The target is a thioredoxin family protein from Agrobacterium.

Target sequence: MEGRRFAAWQSRFAIVDIAAEWCPFCKVIDDKILADPVIKKFLQKIALIKVDVTAMDASNLALLQHLKADGPPTVFVIDTATGHEVYGTRSVGNFDVPHLAGRLRALAA

Starting nanobody, numbered sequentially along its chain: QVQLQESGGGLVQAGGSLRLSCAVSGIIFSIYVLYWYRQAPGKQRELVAIILEDGTTKYADSAKGRFTISRDNTKNTVYLQMDNLKPEDTAVYYCNASSEAARYWGQGTQVTVSS

This is the structural model for those sequences.
Amino acid sequence: MEGRRFAAWQSRFAIVDIAAEWCPFCKVIDDKILADPVIKKFLQKIALIKVDVTAMDASNLALLQHLKADGPPTVFVIDTATGHEVYGTRSVGNFDVPHLAGRLRALAA
Amino acid sequence: QVQLQESGGGLVQAGGSLRLSCAVSGIIFSIYVLYWYRQAPGKQRELVAIILEDGTTKYADSAKGRFTISRDNTKNTVYLQMDNLKPEDTAVYYCNASSEAARYWGQGTQVTVSS
Repeated sequence: MEGRRFAAWQSRFAIVDIAAEWCPFCKVIDDKILADPVIKKFLQKIALIKVDVTAMDASNLALLQHLKADGPPTVFVIDTATGHEVYGTRSVGNFDVPHLAGRLRALAA
Repeated sequence: QVQLQESGGGLVQAGGSLRLSCAVSGIIFSIYVLYWYRQAPGKQRELVAIILEDGTTKYADSAKGRFTISRDNTKNTVYLQMDNLKPEDTAVYYCNASSEAARYWGQGTQVTVSS
């Protein structure tokens, strides 16, 4: 995974956010959900990795296949120690601040 | 009940054309983003084309210049016109309808391109 160099150096967990500029649902995630003060507080300790697939070239489509994502928007959490997706954290289509906060709170326990 | 029903697949010789259709019921079609995906045997599904609710289209590089996605909101149908077909286009083609709240998949239609 080539997004931002992960806080495997600083953080146990990272949020992966697969997005594109043409994706209208992605703006909701960026502007309302990830910008929410509750979520921003978690992001002080949990890295955010944005995967930009705006270009629909072979490289980005192969990356989507590697991440097992059908396309944007897709959000999930990885355990930076193992590089594996944390079970139950992938969101496609049903996603708001309470749901994300609950998942992040469970990881902090 | 939400239903997505693909049709128009079949066997075609290389260089030929097919038009796929996906008839959608049980949603407010006009607010959904429509997708075509394909899946060759033993491979993961691959995104082929997208048409947004406002009619904006995007294509995978493998499809550009050969495939055209379109939608008819009065018939609740999304189409994929496939021209100059090649053996590597052989796959099951799936339509997908997505909104902020939900995603729905069709059952797929087989496209086989003989050399």

Every structure and change in binding described here is a computational prediction, and none has been observed experimentally.

The first candidate carries p.Lys58Leu in the nanobody's CDR2, and predicted affinity decreases. Lys58 lies against the target's Trp22, whereas the leucine variant cannot be placed reliably on the target. A long, positively charged side chain may suit the indole ring better than a short, branched one. The starting design remains the incumbent.

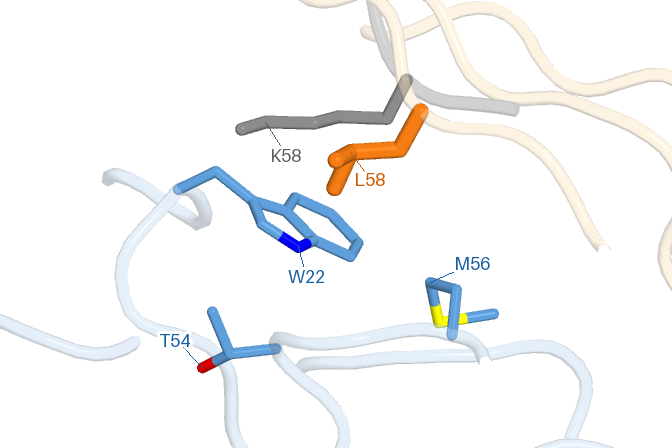
Close-up of p.Lys58Leu, with the old side chain in gray, the new one in orange, and target residues Trp22, Thr54 and Met56 in blue. In every panel, a dashed line is a polar contact in that particular model; some don't hold up in repeat predictions, and the text doesn't count them.

In CDR3, p.Ser98Gln is computed to be favorable. Serine only grazes Phe25, on a target helix, while glutamine makes real contact with the ring. The extra length probably lets it cover surface that serine leaves open, without adding a charge. This candidate becomes the incumbent.

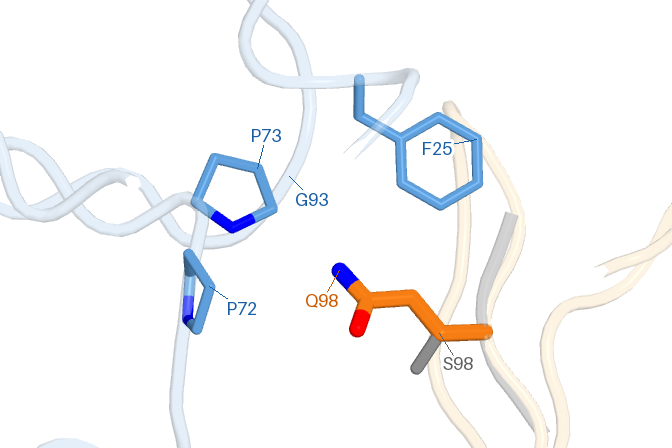
The p.Ser98Gln substitution with target residues Phe25, Pro72, Pro73 and Gly93.

With p.Ile50Arg in CDR2, the modelled interface deteriorates. Isoleucine touches the target's Trp22 and Met56; arginine instead hydrogen-bonds to the Trp22 backbone, and the nanobody shifts. New contacts form, including binder Tyr35 with Trp22, but binder Tyr37 leaves the target's Asp70, and binder Asp61 loses both its main-chain hydrogen bond with Met56 and its contact with Asp57. A long, charged residue seems to fit this nonpolar site poorly, and Ile50 stays.

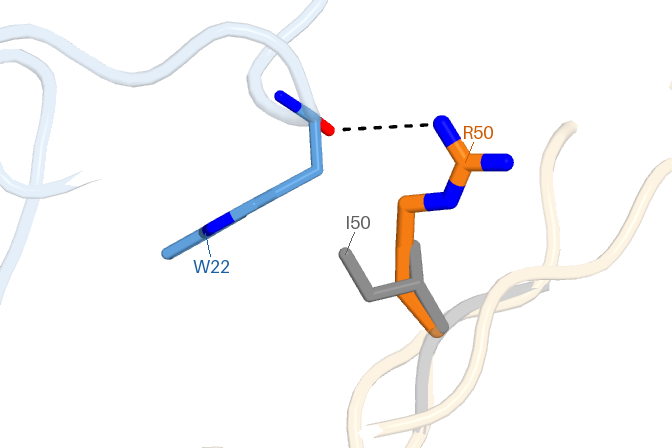
The p.Ile50Arg substitution beside target Trp22, with the old binder superimposed on the new pose.

The substitution p.Gln98Asp is predicted to be harmful. Where glutamine rests against the target's Phe25, aspartate leaves the model without a dependable binding mode. It is shorter and negatively charged, and either property could be a drawback beside an aromatic ring. The incumbent keeps Gln98.

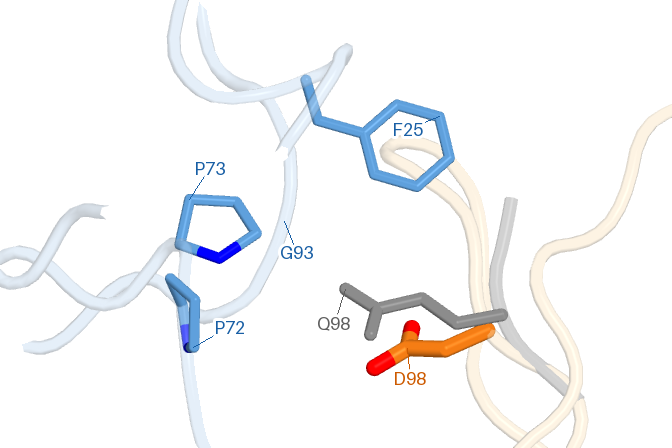
The p.Gln98Asp variant overlaid on the earlier pose, with target Phe25, Pro72, Pro73 and Gly93.

A candidate bearing p.Ile50Tyr underperforms in silico by a wide margin. Isoleucine's contacts with the target's Trp22 and Met56 give way to an uncertain pose. Tyrosine offers plenty of nonpolar surface, but its rigid ring and hydroxyl may need more room than the site allows. It is not adopted.

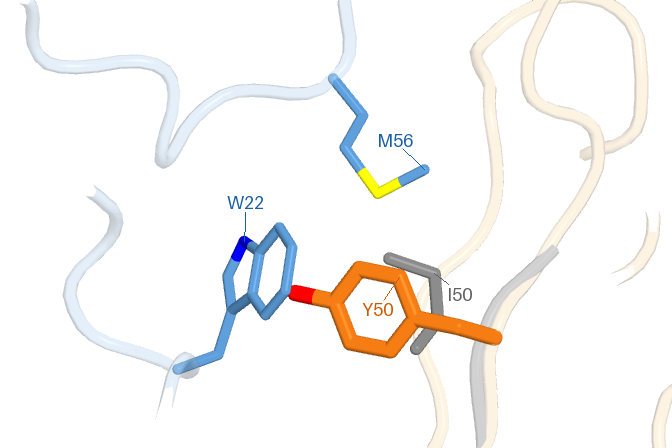
The p.Ile50Tyr variant overlaid on the earlier pose, with target Trp22 and Met56.

When p.Tyr59Trp in CDR2 is combined with p.Gln98Tyr in CDR3, predicted affinity decreases sharply. In the incumbent, Tyr59 brushes the target's Met56 and Gln98 meets its Phe25; the candidate has no trustworthy placement. Both substitutions add bulk, so crowding is plausible, but the loss cannot be assigned to either one. Both are dropped.

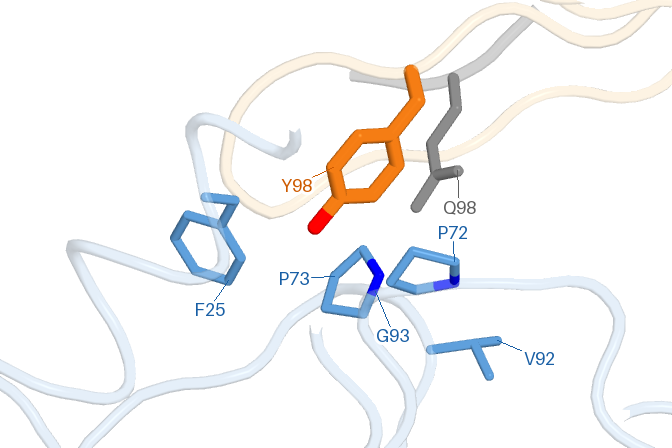
The p.Gln98Tyr substitution with target Phe25, Pro72, Pro73, Val92 and Gly93.

Shortening a CDR2 side chain with p.Leu52Ala is predicted to be helpful. In the incumbent, leucine only skims the target's Trp22 and Pro24, and alanine makes no lasting contact at all. Elsewhere, binder Tyr35 now lies against Trp22 and hydrogen-bonds to its backbone. Binder Gln98 moves onto Pro24, and Val33, Gln98 and Glu100 all leave the target's Phe25. Removing a marginal side chain apparently lets its neighbors settle differently, and Ala52 is carried forward.

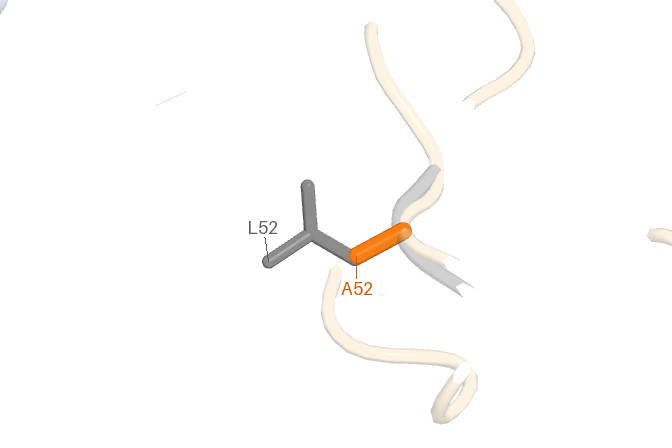
The p.Leu52Ala substitution, with the old binder superimposed on the new pose and no target residue near enough to draw.

In CDR1, p.Tyr35Arg is computed to be strongly unfavorable. Tyrosine supplies ring contact and a hydrogen bond at the target's Trp22, but with arginine the model finds no convincing complex. Although arginine can also donate hydrogen bonds, a flexible, charged chain is probably a poor replacement for the aromatic ring. The incumbent stands.

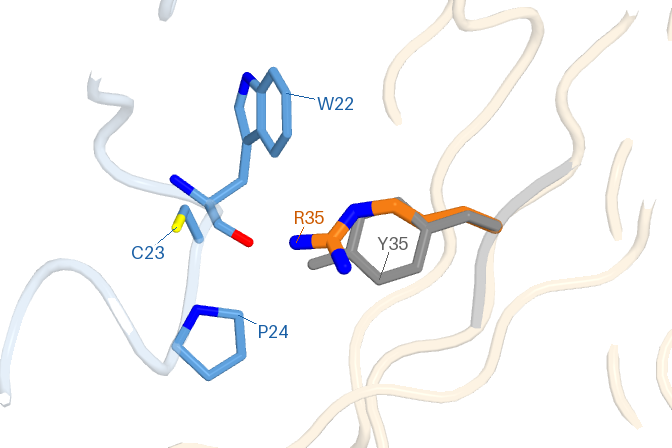
The p.Tyr35Arg variant overlaid on the earlier pose, with target Trp22, Cys23 and Pro24.

The modelled interface deteriorates markedly with p.Ser99Met in CDR3. Serine sits at the fringe of the target's Pro24 and Phe25, and the methionine variant has no well-defined pose. A light contact need not mean there is space to fill: the larger residue may crowd the target or disturb the loop. Ser99 is retained.

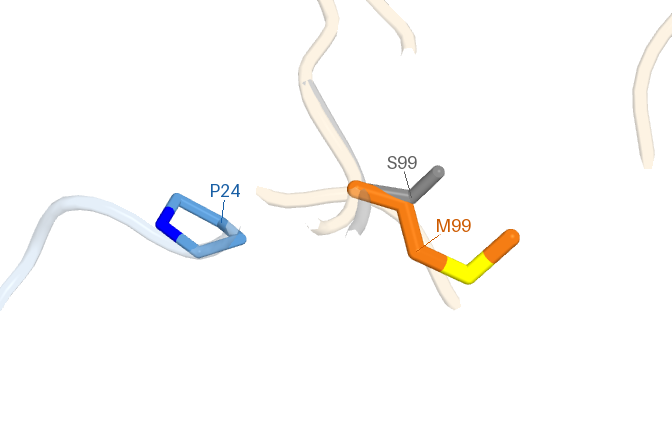
The p.Ser99Met variant overlaid on the earlier pose, with target Pro24.

Pairing p.Tyr35Phe with p.Lys58Arg gives a candidate that outperforms the incumbent in silico. Both positions stay against the target's Trp22, though phenylalanine lacks the hydroxyl that bonded to its backbone. Binder Gln44, in the framework, gains a hydrogen bond to the target's Asp70, and binder Arg103 reaches its Pro73. Arginine's flat, charged end may suit the indole, but this comparison cannot divide the credit. Both substitutions enter the incumbent.

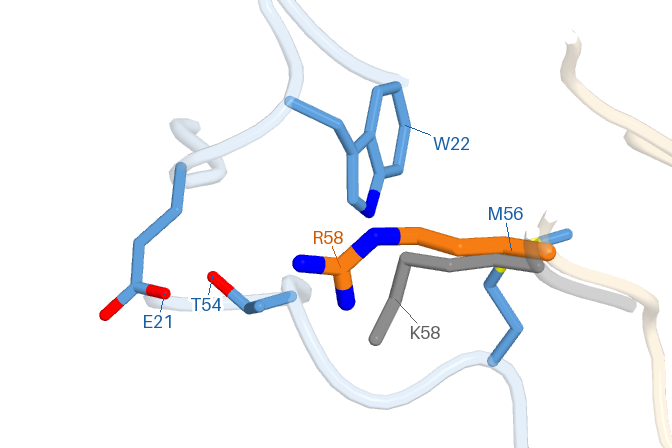
The p.Lys58Arg substitution with target Glu21, Trp22, Thr54 and Met56.

The substitution p.Ile50Leu is predicted to be harmless, with no clear gain. Leucine keeps isoleucine's contact with the target's Trp22 but not with Met56, and binder Arg103 slips away from Pro73. An aliphatic residue of the same size appears to serve about equally well. The incumbent retains Ile50.

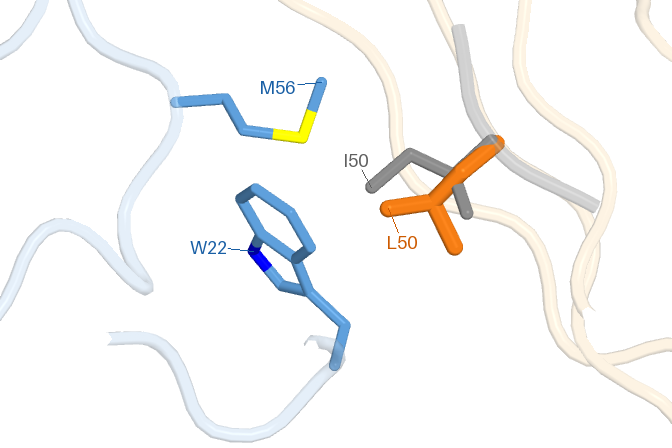
The p.Ile50Leu substitution with target Trp22 and Met56.

After p.Arg103Ser in CDR3, predicted affinity is essentially unchanged. Arginine lies along the target's Pro73, Gly93 and Asn94, whereas serine makes only faint contact with Asn94. This suggests that arginine contributes little overall, perhaps because the cost of confining a flexible, charged chain offsets its contacts. The incumbent is kept.

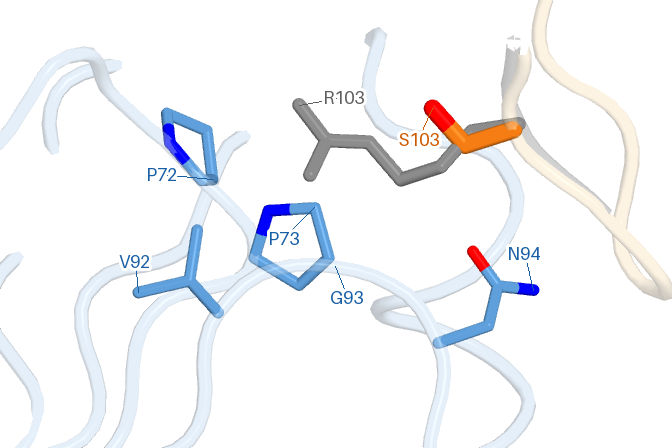
The p.Arg103Ser substitution with target Pro72, Pro73, Val92, Gly93 and Asn94.

Together, p.Phe35Glu and p.Arg58Leu are predicted to be very harmful. Both new residues still touch the target's Trp22, as the old ones do, but binder Glu46, Ile50 and Arg103 lose their contacts with the target's Leu61, Met56 and Gly93, respectively. The pair removes an aromatic ring and a positive charge while bringing an acid next to the indole. Any of these could matter, and neither substitution is kept.

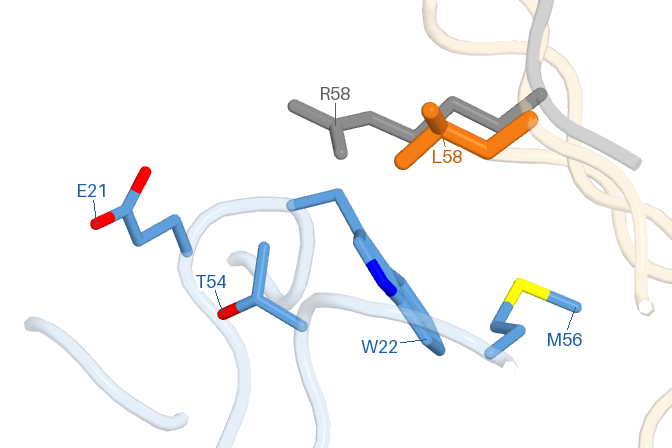
The p.Arg58Leu substitution with target Glu21, Trp22, Thr54 and Met56.

Tested in the present incumbent, p.Ile50Tyr is computed to be highly unfavorable. Isoleucine still bridges the target's Trp22 and Met56, and tyrosine again yields no credible docking. The intervening changes at binder positions 35, 52 and 58 do not seem to have made room for it, so Ile50 remains.

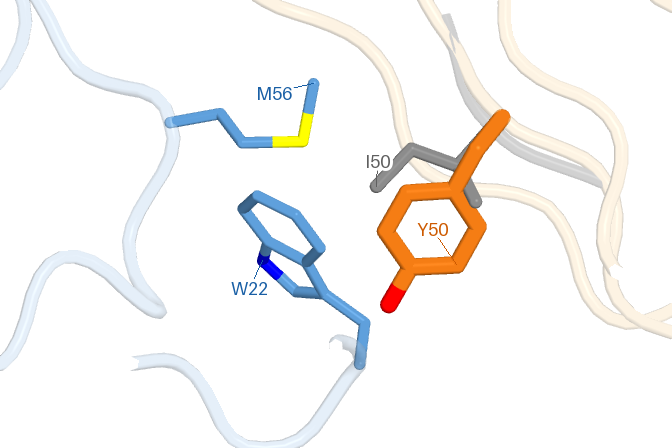
The p.Ile50Tyr variant overlaid on the incumbent's pose, with target Trp22 and Met56.

With p.Ser99Pro, predicted affinity decreases steeply. Serine lightly touches the target's Pro24, Phe25 and Asn94, while the proline variant's position is unresolved. Proline restricts the backbone and removes its amide hydrogen. Taken with the methionine result, this suggests that CDR3 depends on serine's small size or polarity to hold its shape. The substitution is discarded.

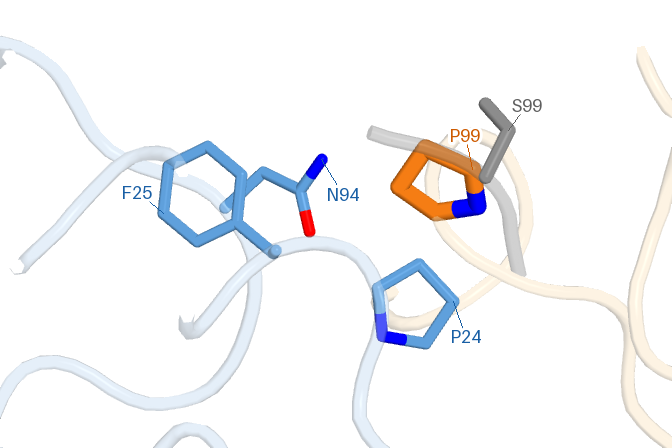
The p.Ser99Pro variant overlaid on the earlier pose, with target Pro24, Phe25 and Asn94.

Introducing p.Arg103Tyr improves the modelled interface. Tyrosine keeps arginine's contacts with the target's Pro73 and Gly93, adds Val92, and hydrogen-bonds to Asn94 through its own backbone. Binder Trp105 also comes to rest against the target's Asp70. Since serine merely matches arginine here, the benefit probably comes from laying a flat ring over this largely nonpolar patch, more than from removing the charge. This candidate is the new incumbent.

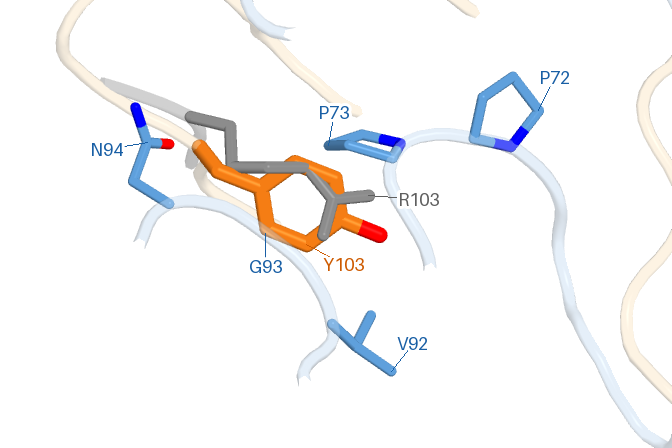
The p.Arg103Tyr substitution with target Pro72, Pro73, Val92, Gly93 and Asn94.

A candidate with p.Ile50Phe underperforms in silico. Phenylalanine touches the target's Trp22 and Met56 just as isoleucine does, but its surroundings change. Binder Arg58 leaves Trp22 for a hydrogen bond to the backbone of the target's Thr54. Binder Arg45 gains a main-chain hydrogen bond to the target's Asp70, while binder Tyr37 loses touch with that residue and Glu100 gives up its main-chain bond to Asn94. The ring's bulk seems to displace useful contacts, and Ile50 is preserved.

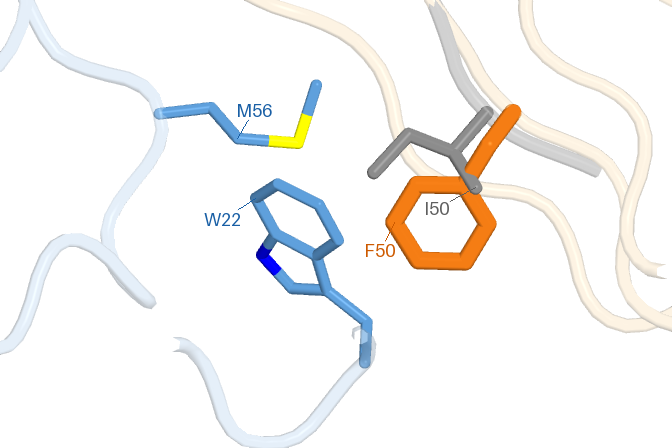
The p.Ile50Phe substitution with target Trp22 and Met56.

The reversion p.Arg58Lys is computed to be severely unfavorable. Arginine lies against the target's Trp22, but with lysine the complex can no longer be modelled with assurance. The charge is the same, which points to arginine's planar guanidinium group as the useful feature. Lysine does reach Trp22 in earlier designs that have Tyr35, so the strength of this preference may depend on context. Arg58 stays.

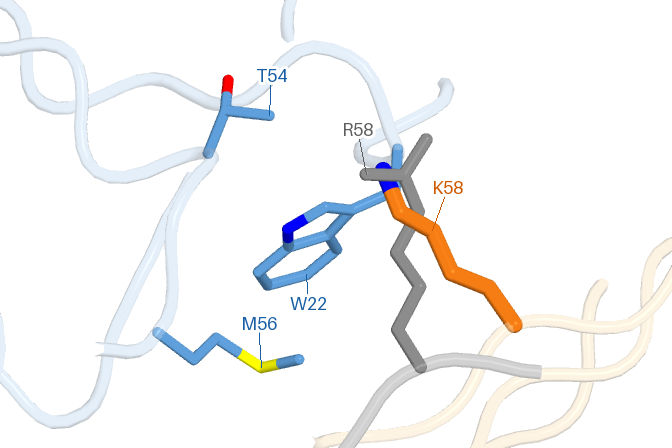
The p.Arg58Lys substitution with target Trp22, Thr54 and Met56.

The best design overall is the incumbent established by p.Arg103Tyr, which also carries p.Tyr35Phe, p.Leu52Ala, p.Lys58Arg and p.Ser98Gln. It far outperforms the starting nanobody in silico, and its interface is predicted with confidence.

Final sequence: QVQLQESGGGLVQAGGSLRLSCAVSGIIFSIYVLFWYRQAPGKQRELVAIIAEDGTTRYADSAKGRFTISRDNTKNTVYLQMDNLKPEDTAVYYCNAQSEAAYYWGQGTQVTVSS

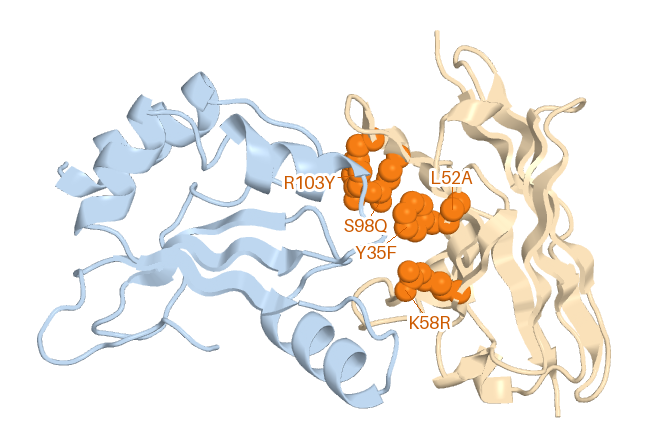
The whole final complex, with the target in pale blue, the binder in pale orange, and side chains that differ from the start as orange spheres.

The predictions favor a binder that surrounds the target's Trp22 with an aromatic ring at position 35, a medium aliphatic side chain at 50 and arginine at 58. Binder Leu47 joins this cluster and, with Ile50, also covers the target's Met56. Nearby, alanine is preferred to leucine at binder position 52. In CDR3, the predictions favor glutamine at 98, which ends up beside the target's Pro24, serine at 99, and tyrosine at 103 across the target's Pro73, Val92 and Gly93. The backbone of that loop hydrogen-bonds to the target's Asn94.

The framework supplies much of the remaining modelled interface. Binder Tyr37, Gln44, Arg45 and Trp105 gather around the target's Asp70, with Gln44 providing a hydrogen bond and Arg45 a salt bridge, while binder Asp61 pairs main chain to main chain with the target's Met56. These positions are never varied, so their importance is inferred from structure alone.

The predictions disfavor aromatic residues or arginine at binder position 50, arginine in place of the ring at 35, leucine or lysine at 58, aspartate at 98, and methionine or proline at 99. Extra bulk is favored where it can lie along the target's surface, as at position 103, and disfavored where it appears to push neighboring contacts out of place.